# Antibody Fv variants against a Pseudomonas DUF1643 domain-containing protein

Target, the DUF1643 domain-containing protein from Pseudomonas: MTAIISECGTYRYQLTRPGDMHADKGAALFLMLNPSTADATLDDPTIRRCRAFARAWGCNGITVANLYALRATNPADLWKSFDPVGPENDQYLRHLAREHTDVVCAWGANAQAERAEIVTRLLLGAGARLWCLGTTKDGHPRHPLYVRGDHPLLRWPEVTP

Starting Fv, numbered sequentially along each chain: VH: EVQLVQSGAEVKKPGESLKISCKGSGYIFADYFIGWVRQMPGKGLEWMGDIYPLRSYIYYSEKFKVQVTISADKSISTAYLQWSSLKASDTAMYYCARSYTEGFGELAYWGQGTLVTVSS VL: DIVMTQTPLSLSVTPGQPASISCRSSQSLDEPDSDPELHWYLQKPGQSPQLLIYEISNRFEGVPDRFSGSGSGTDFTLKISRVEAEDVGVYYCMQNSEDTLTFGQGTKVEIK

Computed backbone of the complex, before any changes:
């Protein structure tokens, strides 16, 4: 439906897609690695999988945000950029965390640990509850295409008293 | 009909480089994971790694992580497996295979295999 | 990595008789609310592997109903109710839990 893209077109801070049925529940918020440069009006397999999860959870569509706002089809290009995060990304992430309360973390194995840790602290500081669809060998929340479409939603990070 | 067609058999010497290919047809190539599986002579199947071509997400088995490079060119619907310096122990049959659905999972559709022979 | 162990490694069967192949994982493959990611493959002589059973017990398209799968936890079984000549080959179990895929060693099935 809509996207928030920087004036220069380099960054995408937010993407939304509507739900298929009317509901009082809000959109599900997914936090992924970085946006693709693909057509914003067509869903790719990742977006289709996220919408399917949201539908199964009874949510009215999805909102997508990213660890890195840089629009890049190949994640390797993130590390060639001067500023892959984007100047406004953390402001959008903080706002979305407060608005949604629940955040599904799903950025996969390609994230740098330092950035993932910074964002995790930012989201928790904003009062969000974090969830995942399982974790990679290195402890990162798994990307939606790496899990079955009926995978249960898990609290993340695992809370240790 | 989903088809994966691999490049032909290769005979190489130790130290040479090699790049073998797997061309997908009958589906939207970029939307599906492609995995690579090795079968050494008289041995079982070993998963080497996979690629999601649309985003170039690549994941390697720890055993193969430094030995091979996996890549794809979605403009020609082709995945690749590549060695910079072959060893005699790389002699094997190599298969590409596609997942059943758009998600990562079971290997449902298989190429015919590429026999690689590395000998002095 | 999760190690998959098959037994037996070789099996000779009289045509028309049943066959059973066991696969054991080094750790539980159980998942909440879904079937484990445990699959079975057949590699006929001179051919590429082919998918037979996915997610424990679901037959892939075109697979005869004489093939069935079962199991949970660490123990899984492929059964062939009546072995036919075309069933000759090597059978593999495979898991794709977490970020890795691992195959069992294979079970060679031959006709007596």
């Amino acid at each position: 439906m809509t996207a928030i893209i920087s004036e220069c077109g380099t960054y995408r801070y937010q993407l939304t897609r509507p739900g298929d049925m009317h509901a009082d529940k809000g959109a599900a918020l997914f936090l992924m690695l970085n946006p693709s440069t693909a057509d914003a009006t067509l869903d790719d397999p990742t977006i289709r999988r996220c919408r399917a999860f949201a539908r199964a959870w009874g949510c009215n569509g999805i909102t997508v945000a990213n660890l890195y706002a840089l629009r890049a089809t190949n994640p390797a290009d993130l590390w060639k950029s001067f500023d892959p995060v984007g100047p406004e990304n953390d402001q959008y992430l903080r706002h979305l965390a407060r608005e949604h309360t629940d955040v599904v973390c799903a950025w996969g194995a390609n994230a740098q640990a330092e950035r993932a840790e910074i964002v995790t602290r930012l989201l928790l500081g904003a009062g969000a509850r974090l969830w995942c669809l399982g974790t990679t060998k290195d402890g990162h929340p798994r990307h939606p295409l790496y899990v079955r479409g009926d995978h249960p939603l898990l609290r993340w990070p695992e809370v240790t008293p | 009909e989903v088809q994966l067609v691999q490049s032909g058999a290769e005979v190489k010497k130790p130290g040479e480089s090699l790049k073998i290919s797997c061309k997908g047809s009958g589906y939207i190539f970029a939307d599906y994971f492609i995995g690579w599986v090795r079968q050494m002579p008289g041995k079982g199947l070993e998963w080497m790694g996979d690629i999601y071509p649309l985003r170039s997400y690549i994941y390697y088995s720890e055993k193969f992580k430094v030995q091979v490079t996996i890549s794809a060119d979605k403009s020609i619907s082709t995945a690749y497996l590549q060695w910079s310096s072959l060893k005699a122990s790389d002699t094997a049959m190599y298969y590409c295979a596609r997942s059943y659905t758009e998600g990562f999972g079971e290997l449902a559709y298989w190429g015919q295999g590429t026999l690689v022979t590395v000998s002095s | 990595d999760i190690v998959m162990t098959q037994t037996p490694l070789s099996l000779s069967v009289t045509p028309g008789q049943p066959a059973s192949i066991s696969c054991r994982s080094s750790q539980s493959l159980d998942e909440p609310d879904s079937d484990p990611e445990l699959h079975w493959y057949l590699q006929k002589p001179g051919q590429s592997p082919q998918l037979l059973i996915y997610e424990i017990s679901n037959r892939f398209e075109g697979v005869p109903d004489r093939f069935s799968g079962s199991g949970s936890g660490t123990d899984f079984t492929l059964k062939i109710s009546r072995v036919e000549a075309e069933d000759v080959g090597v059978y593999y179990c495979m898991q794709n839990s977490e970020d890795t895929l691992t195959f069992g060693q294979g079970t060679k099935v031959e006709i007596k």

Every structure and binding outcome described here is a computational prediction, not a measurement.

Trial 1. VH D31Y, in CDR-H1, is predicted to be very harmful relative to the starting design. VH D31 lies against target P45 and forms a salt bridge with target R48. The variant cannot be placed reliably on the target, so its contacts are unknown. Tyrosine removes the negative charge and adds bulk, and either could account for the loss. The starting design is kept.

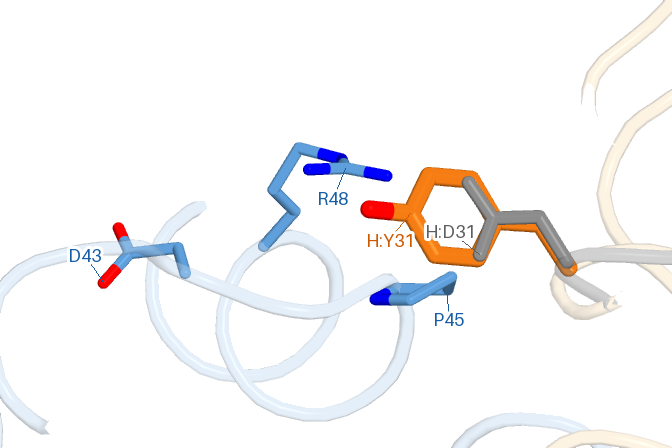
VH D31Y near target D43, P45 and R48, with the variant laid onto the earlier pose, the old side chain in gray, the new one in orange and target residues in blue. Only one of the repeated predictions is pictured each time, with dashes for its possible hydrogen bonds; a bond that most other predictions lack is treated as absent in the text.

Trial 2. With VH Y57R, in CDR-H2, predicted affinity decreases sharply. The tyrosine ring rests against target P75 and H143, while the arginine variant has no dependable modelled binding mode. A flexible, charged chain is probably a poor substitute for a flat aromatic face between these rings. VH Y57 stays.

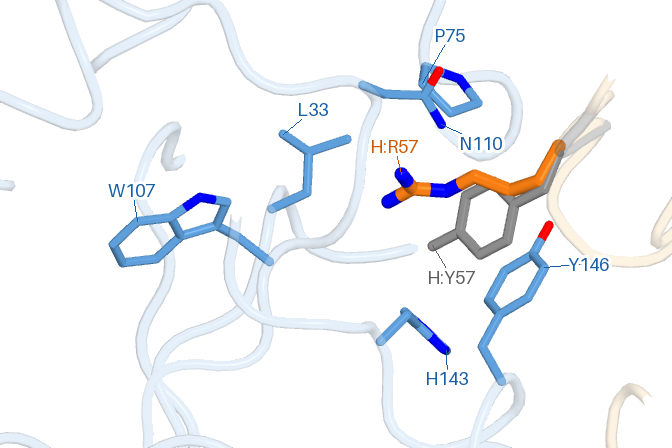
VH Y57R laid onto the earlier pose, with target residues including P75, W107, H143 and Y146.

Trial 3. VH D31V is computed to be strongly unfavorable. As with tyrosine, the placement of the Fv becomes uncertain. Since a small side chain and a large one both fail here, the likely common cause is loss of the salt bridge to target R48. The aspartate is retained.

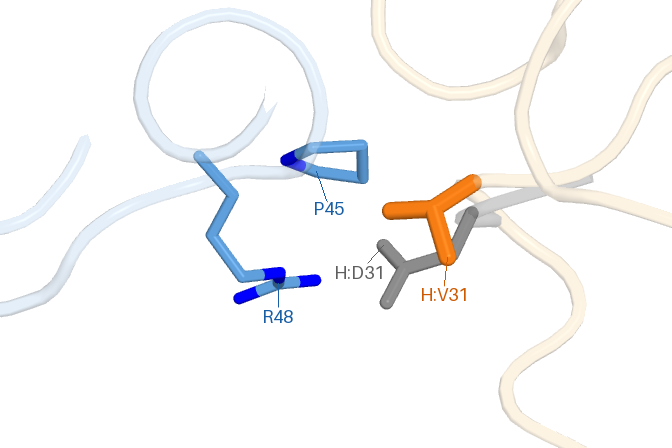
VH D31V laid onto the earlier pose, beside target P45 and R48.

Trial 4. VL D99E, in CDR-L3, is predicted to be beneficial. Both acids touch target T136 and form a salt bridge with target R142, so the contacts alone do not explain the gain. The extra methylene of glutamate may let the carboxylate reach the arginine with less strain. This variant becomes the best design so far.

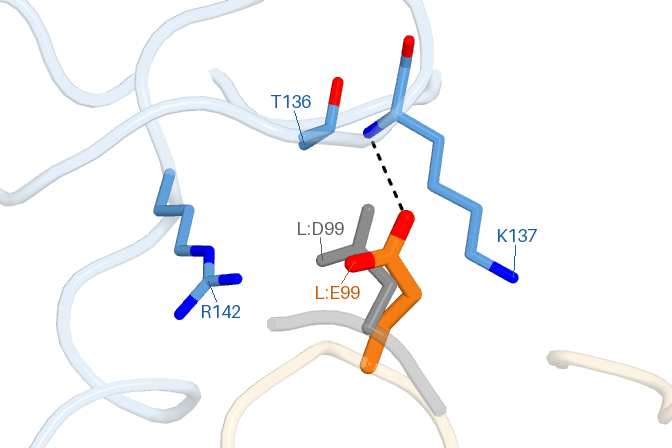
VL D99E with target T136, K137 and R142.

Trial 5. For VH Y52L, in CDR-H2, the predicted effect is negative. Tyrosine sits against target L145, whereas leucine only grazes it. A hydrogen bond appears between VH Y57 and target H143 but evidently does not compensate. The shorter, branched side chain seems unable to cover this hydrophobic spot as a ring does, and the mutation is dropped.

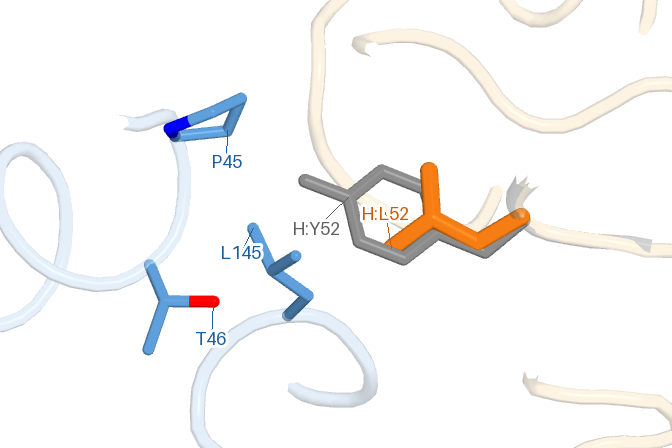
VH Y52L with target P45, T46 and L145.

Trial 6. With VH G103T, in CDR-H3, predicted affinity increases. Glycine hardly reaches target R49 and L145, but threonine packs against both, and VH Y52 gains contact with target P45. A small side chain probably fills space that glycine leaves empty, and it may also steady the loop. The mutation is carried forward.

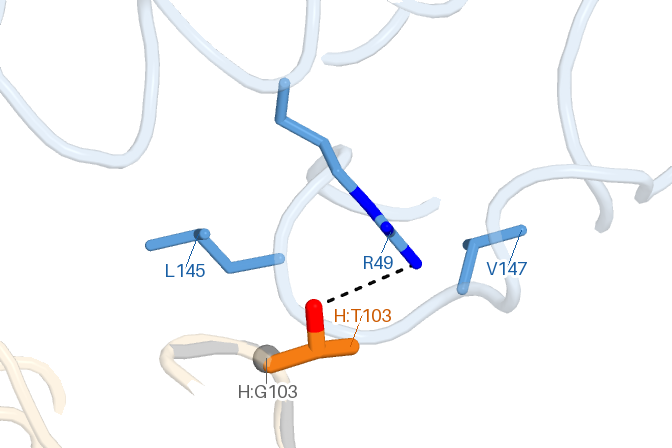
VH G103T with target R49, L145 and V147.

Trial 7. VH E102Y, VL P32W and VL S34D together are predicted to be highly deleterious. In CDR-H3, VH Y102 still touches target P45 and R48 but cannot form the glutamate's salt bridge to R48. In CDR-L1, VL P32 rests on target P152 and VL S34 brushes target R148 and D150, while neither replacement holds a consistent contact. The lost charge pair is a plausible cause, given the results at VH 31, but the mutations are not tested separately. None is kept.

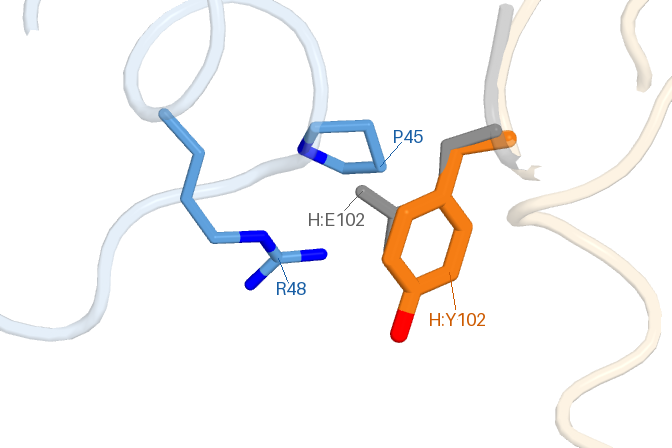
VH E102Y with target P45 and R48.

Trial 8. VL D33K, in CDR-L1, is predicted to be neutral. Aspartate makes only a glancing contact with target D150, and lysine an equally faint one with target H151. Neither is closely engaged, which may be why reversing the charge matters so little. The best design so far is unchanged.

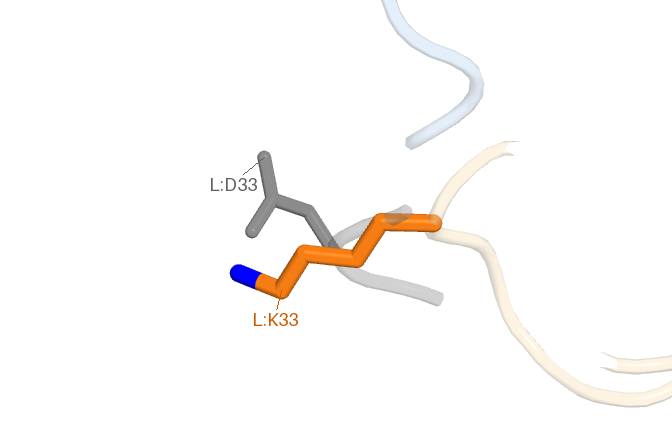
VL D33K, with no target residue near enough to be drawn.

Trial 9. The combination of VH Y52F, VL D33K and VL P36S is computed to be favorable. VH F52 keeps the contacts with target P45 and L145, so these do not need the tyrosine hydroxyl. VL K33 now lies against target L154 and forms a salt bridge with target E158. VL S36, like the proline before it, only skims target R148. Nearby, VL D35 gains packing against target V147 and H151 and a hydrogen bond to the backbone of target R148. Removing the proline may let CDR-L1 settle closer, as the lysine alone does not reach E158, but no single mutation can be credited. All three enter the best design so far.

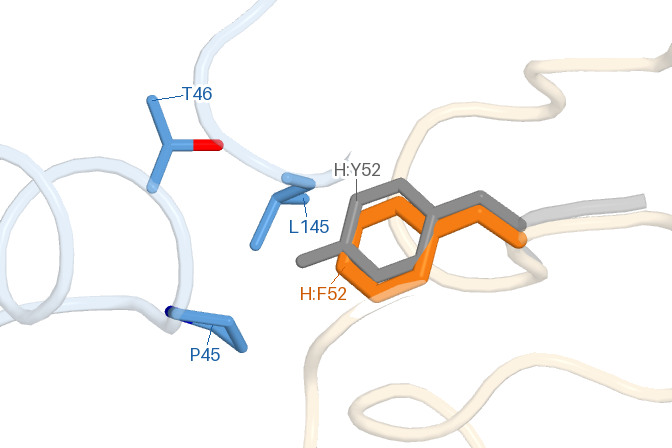
VH Y52F with target P45, T46 and L145.

Trial 10. VL S36N leaves predicted affinity about the same. The serine's marginal contact with target R148 disappears, and asparagine finds no lasting partner. This side chain appears to contribute little directly, and serine stays.

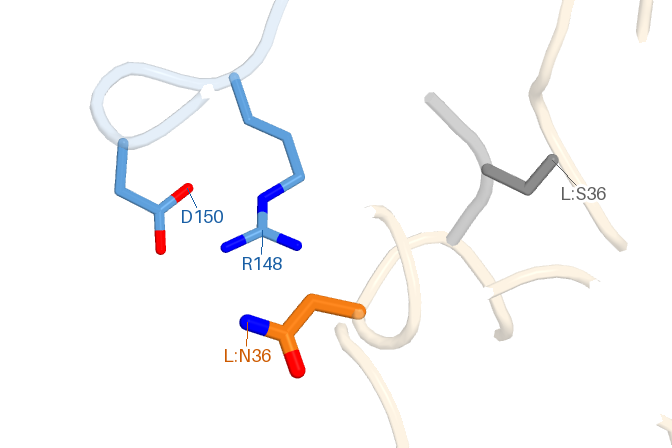
VL S36N near target R148 and D150, with the old binder laid onto the new pose.

Trial 11. VH L54F, VL P32L and VL D35L are together predicted to be harmful. In CDR-H2, VH F54 keeps the leucine's contact with target D44 and adds target S36 and A38. VL L32 loses the proline's packing on target P152 and its backbone hydrogen bond to target H151. VL L35 retains only contact with H151, giving up salt bridges to target R142 and R148, packing on target V147 and R148, and the hydrogen bond to the R148 backbone. The bridge from VL K33 to target E158 also breaks. The loosening of CDR-L1 probably outweighs any benefit from the phenylalanine, and the set is discarded.

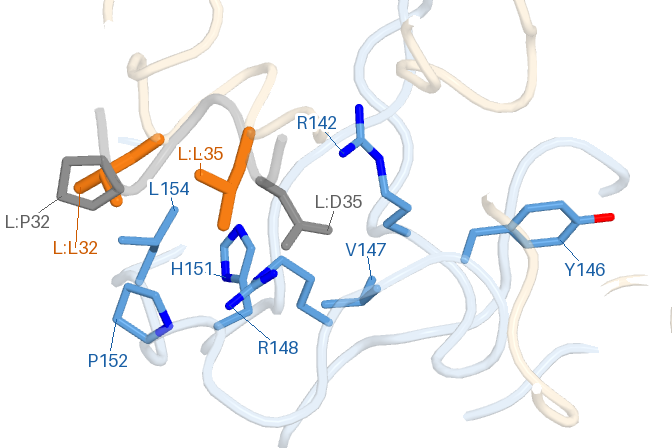
VL D35L and VL P32L with target residues including R142, V147, R148, H151 and P152.

Trial 12. VL E98R, in CDR-L3, is predicted to be harmless, with no gain. Both side chains lie against target R142. VL R98 adds a hydrogen bond to it through its own backbone, while neighboring VL E99 loses its salt bridge to the same arginine. These changes may roughly cancel. The mutation is not adopted.

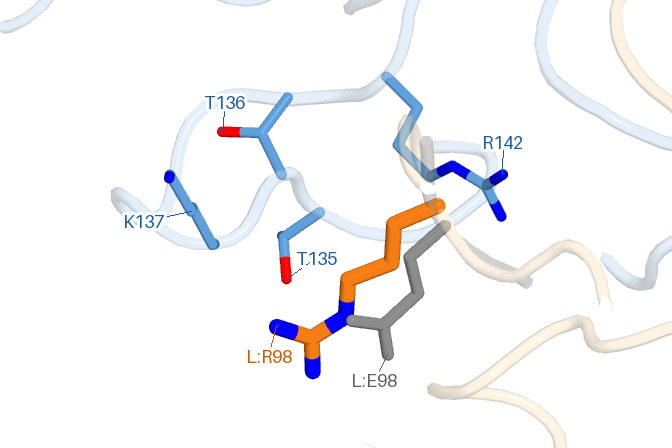
VL E98R with target T135, T136, K137 and R142.

Trial 13. For VH R55Q, VH F104Y and VL E98G together, the predicted effect is neutral. In CDR-H2, VH R55 hydrogen bonds to the side chain of target N34 and to the backbones of target N34, A72 and T73, and it packs against target S36 and T73. The shorter glutamine keeps only the N34 backbone bond and the S36 contact. In CDR-H3, VH Y104 preserves the main-chain hydrogen bond with target L145 and the packing on target Y146. VL G98 trades the glutamate's packing on target R142 for faint contact with R142 and Y146. The flat result could hide opposing effects, and the best design so far stands.

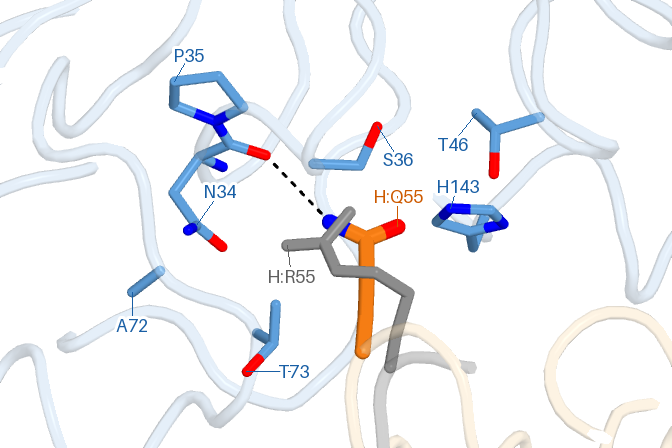
VH R55Q with target residues including N34, S36, A72 and T73.

Trial 14. VH E102W is computed to be very unfavorable. Glutamate rests on target P45 and pairs with target R48, whereas the tryptophan variant yields no trustworthy placement. This single mutation shows that the position is sensitive on its own. Like tyrosine in trial 7, tryptophan replaces an acid with a bulky ring, so lost charge, crowding or both may be responsible. VH E102 remains.

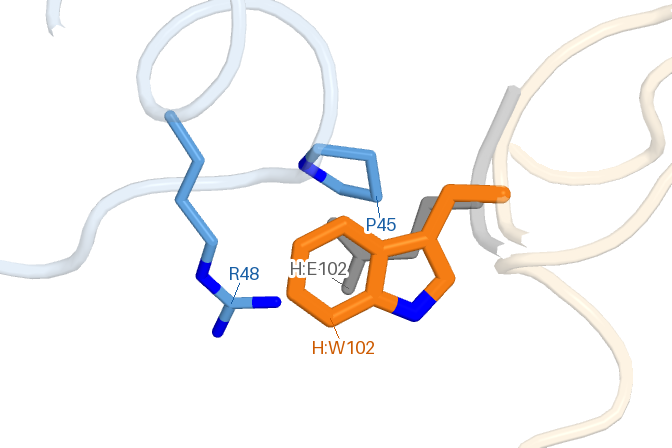
VH E102W with target P45 and R48.

Trial 15. With VL K33M, predicted affinity is essentially unchanged. Methionine gives up the salt bridge to target E158 but packs against target G134, L154 and E158, and VH T103 gains a hydrogen bond to target R49. The new contacts may make up for the charge pair, which seems dispensable. Lysine is kept.

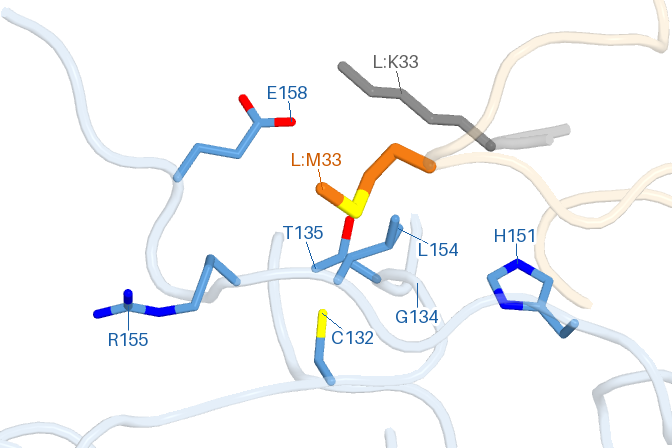
VL K33M with target residues including G134, H151, L154 and E158.

Trial 16. VH F52I, VH R55Q and VL E98G in combination are predicted to be deleterious. VH I52 holds target L145 but loses target P45, VH Q55 is reduced to the same contacts as in trial 13, and the backbone of VL G98 hydrogen bonds to target R142. Elsewhere, VH Y57 leaves target P75 for target G108 and a hydrogen bond to the target A109 backbone, and VH D50 gains a hydrogen bond to target Y146. VL K33 loses its bridge to target E158, and VL E37 its packing on target R148. The neutral trial 13 shares two of these mutations, which points to the isoleucine and agrees with the leucine result in trial 5. The comparison is imperfect because trial 13 also carries VH F104Y. The variant is set aside.

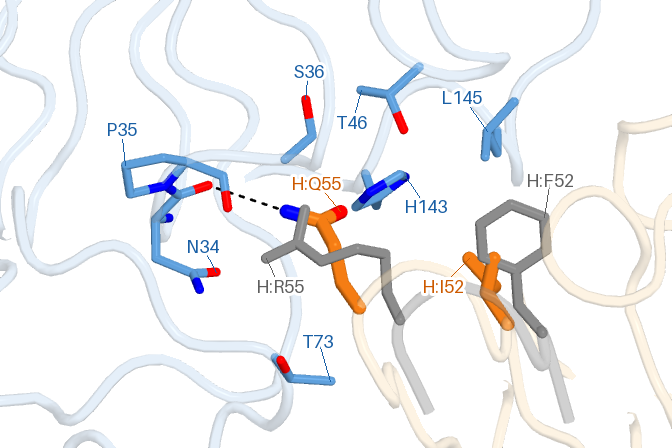
VH R55Q and VH F52I with target residues including N34, S36, P45, T73 and L145.

Trial 17. VL E98G alone is predicted to be helpful. Glutamate packs against target R142, while glycine only brushes target R142 and Y146, and VH R55 loses its hydrogen bond to the target A72 backbone. These contacts do not explain the gain. Glycine may give CDR-L3 more freedom to position VL E99. The result also suggests that VH R55Q, VH F104Y or both offset this benefit in trial 13. The mutation is kept.

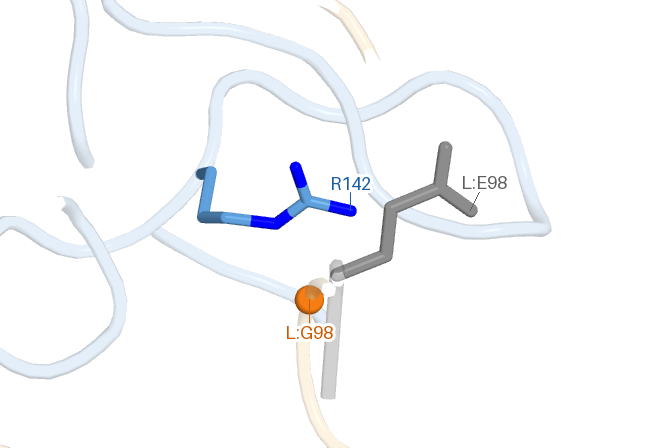
VL E98G with target R142.

The overall best design comes from trial 17. It carries VH Y52F and G103T with VL D33K, P36S, E98G and D99E, and it is computed to be far more favorable than the start, with a confidently predicted interface.

Final Fv: VH: EVQLVQSGAEVKKPGESLKISCKGSGYIFADYFIGWVRQMPGKGLEWMGDIFPLRSYIYYSEKFKVQVTISADKSISTAYLQWSSLKASDTAMYYCARSYTETFGELAYWGQGTLVTVSS VL: DIVMTQTPLSLSVTPGQPASISCRSSQSLDEPKSDSELHWYLQKPGQSPQLLIYEISNRFEGVPDRFSGSGSGTDFTLKISRVEAEDVGVYYCMQNSGETLTFGQGTKVEIK

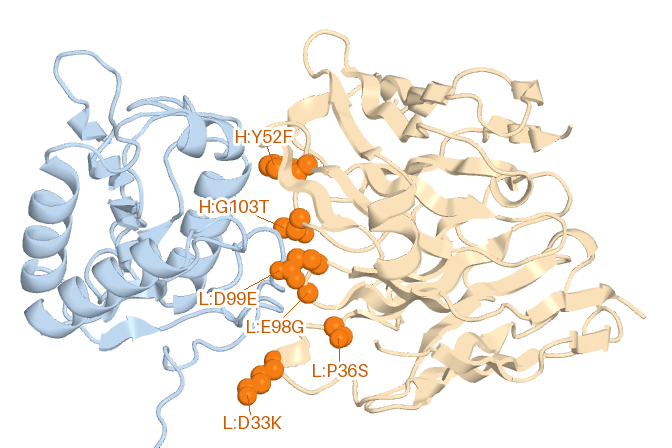
The whole final complex, with the target in pale blue, the binder in pale orange and side chains that differ from the start as orange spheres.

For this target, the predictions favor acidic side chains facing its arginines. VH D31 and VH E102 pair with target R48, VL E37 with target R148, and VL E99, where glutamate is preferred to aspartate, with target R142. In CDR-L1, VL P32 and VL D35 hold the target loop from V147 to P152, although they are only ever replaced alongside other residues.

The predictions also favor aromatic rings on the hydrophobic surface around target P45, L145 and Y146, supplied by VH F33, F52 and F104, and on target P75 and H143, supplied by VH Y57. Threonine suits VH 103 better than glycine, and glycine suits VL 98 better than glutamate or arginine. The long VH R55 offers hydrogen bonds to target N34 and T73, though its own worth is not isolated. VL 33 accepts lysine or methionine, and VL 36 serine or asparagine.

The changes to avoid, by these predictions, are hydrophobic or aromatic replacements for the acids facing target R48, arginine at VH 57, branched aliphatic residues at VH 52 and, less certainly, larger hydrophobic residues at VL 32 and VL 35.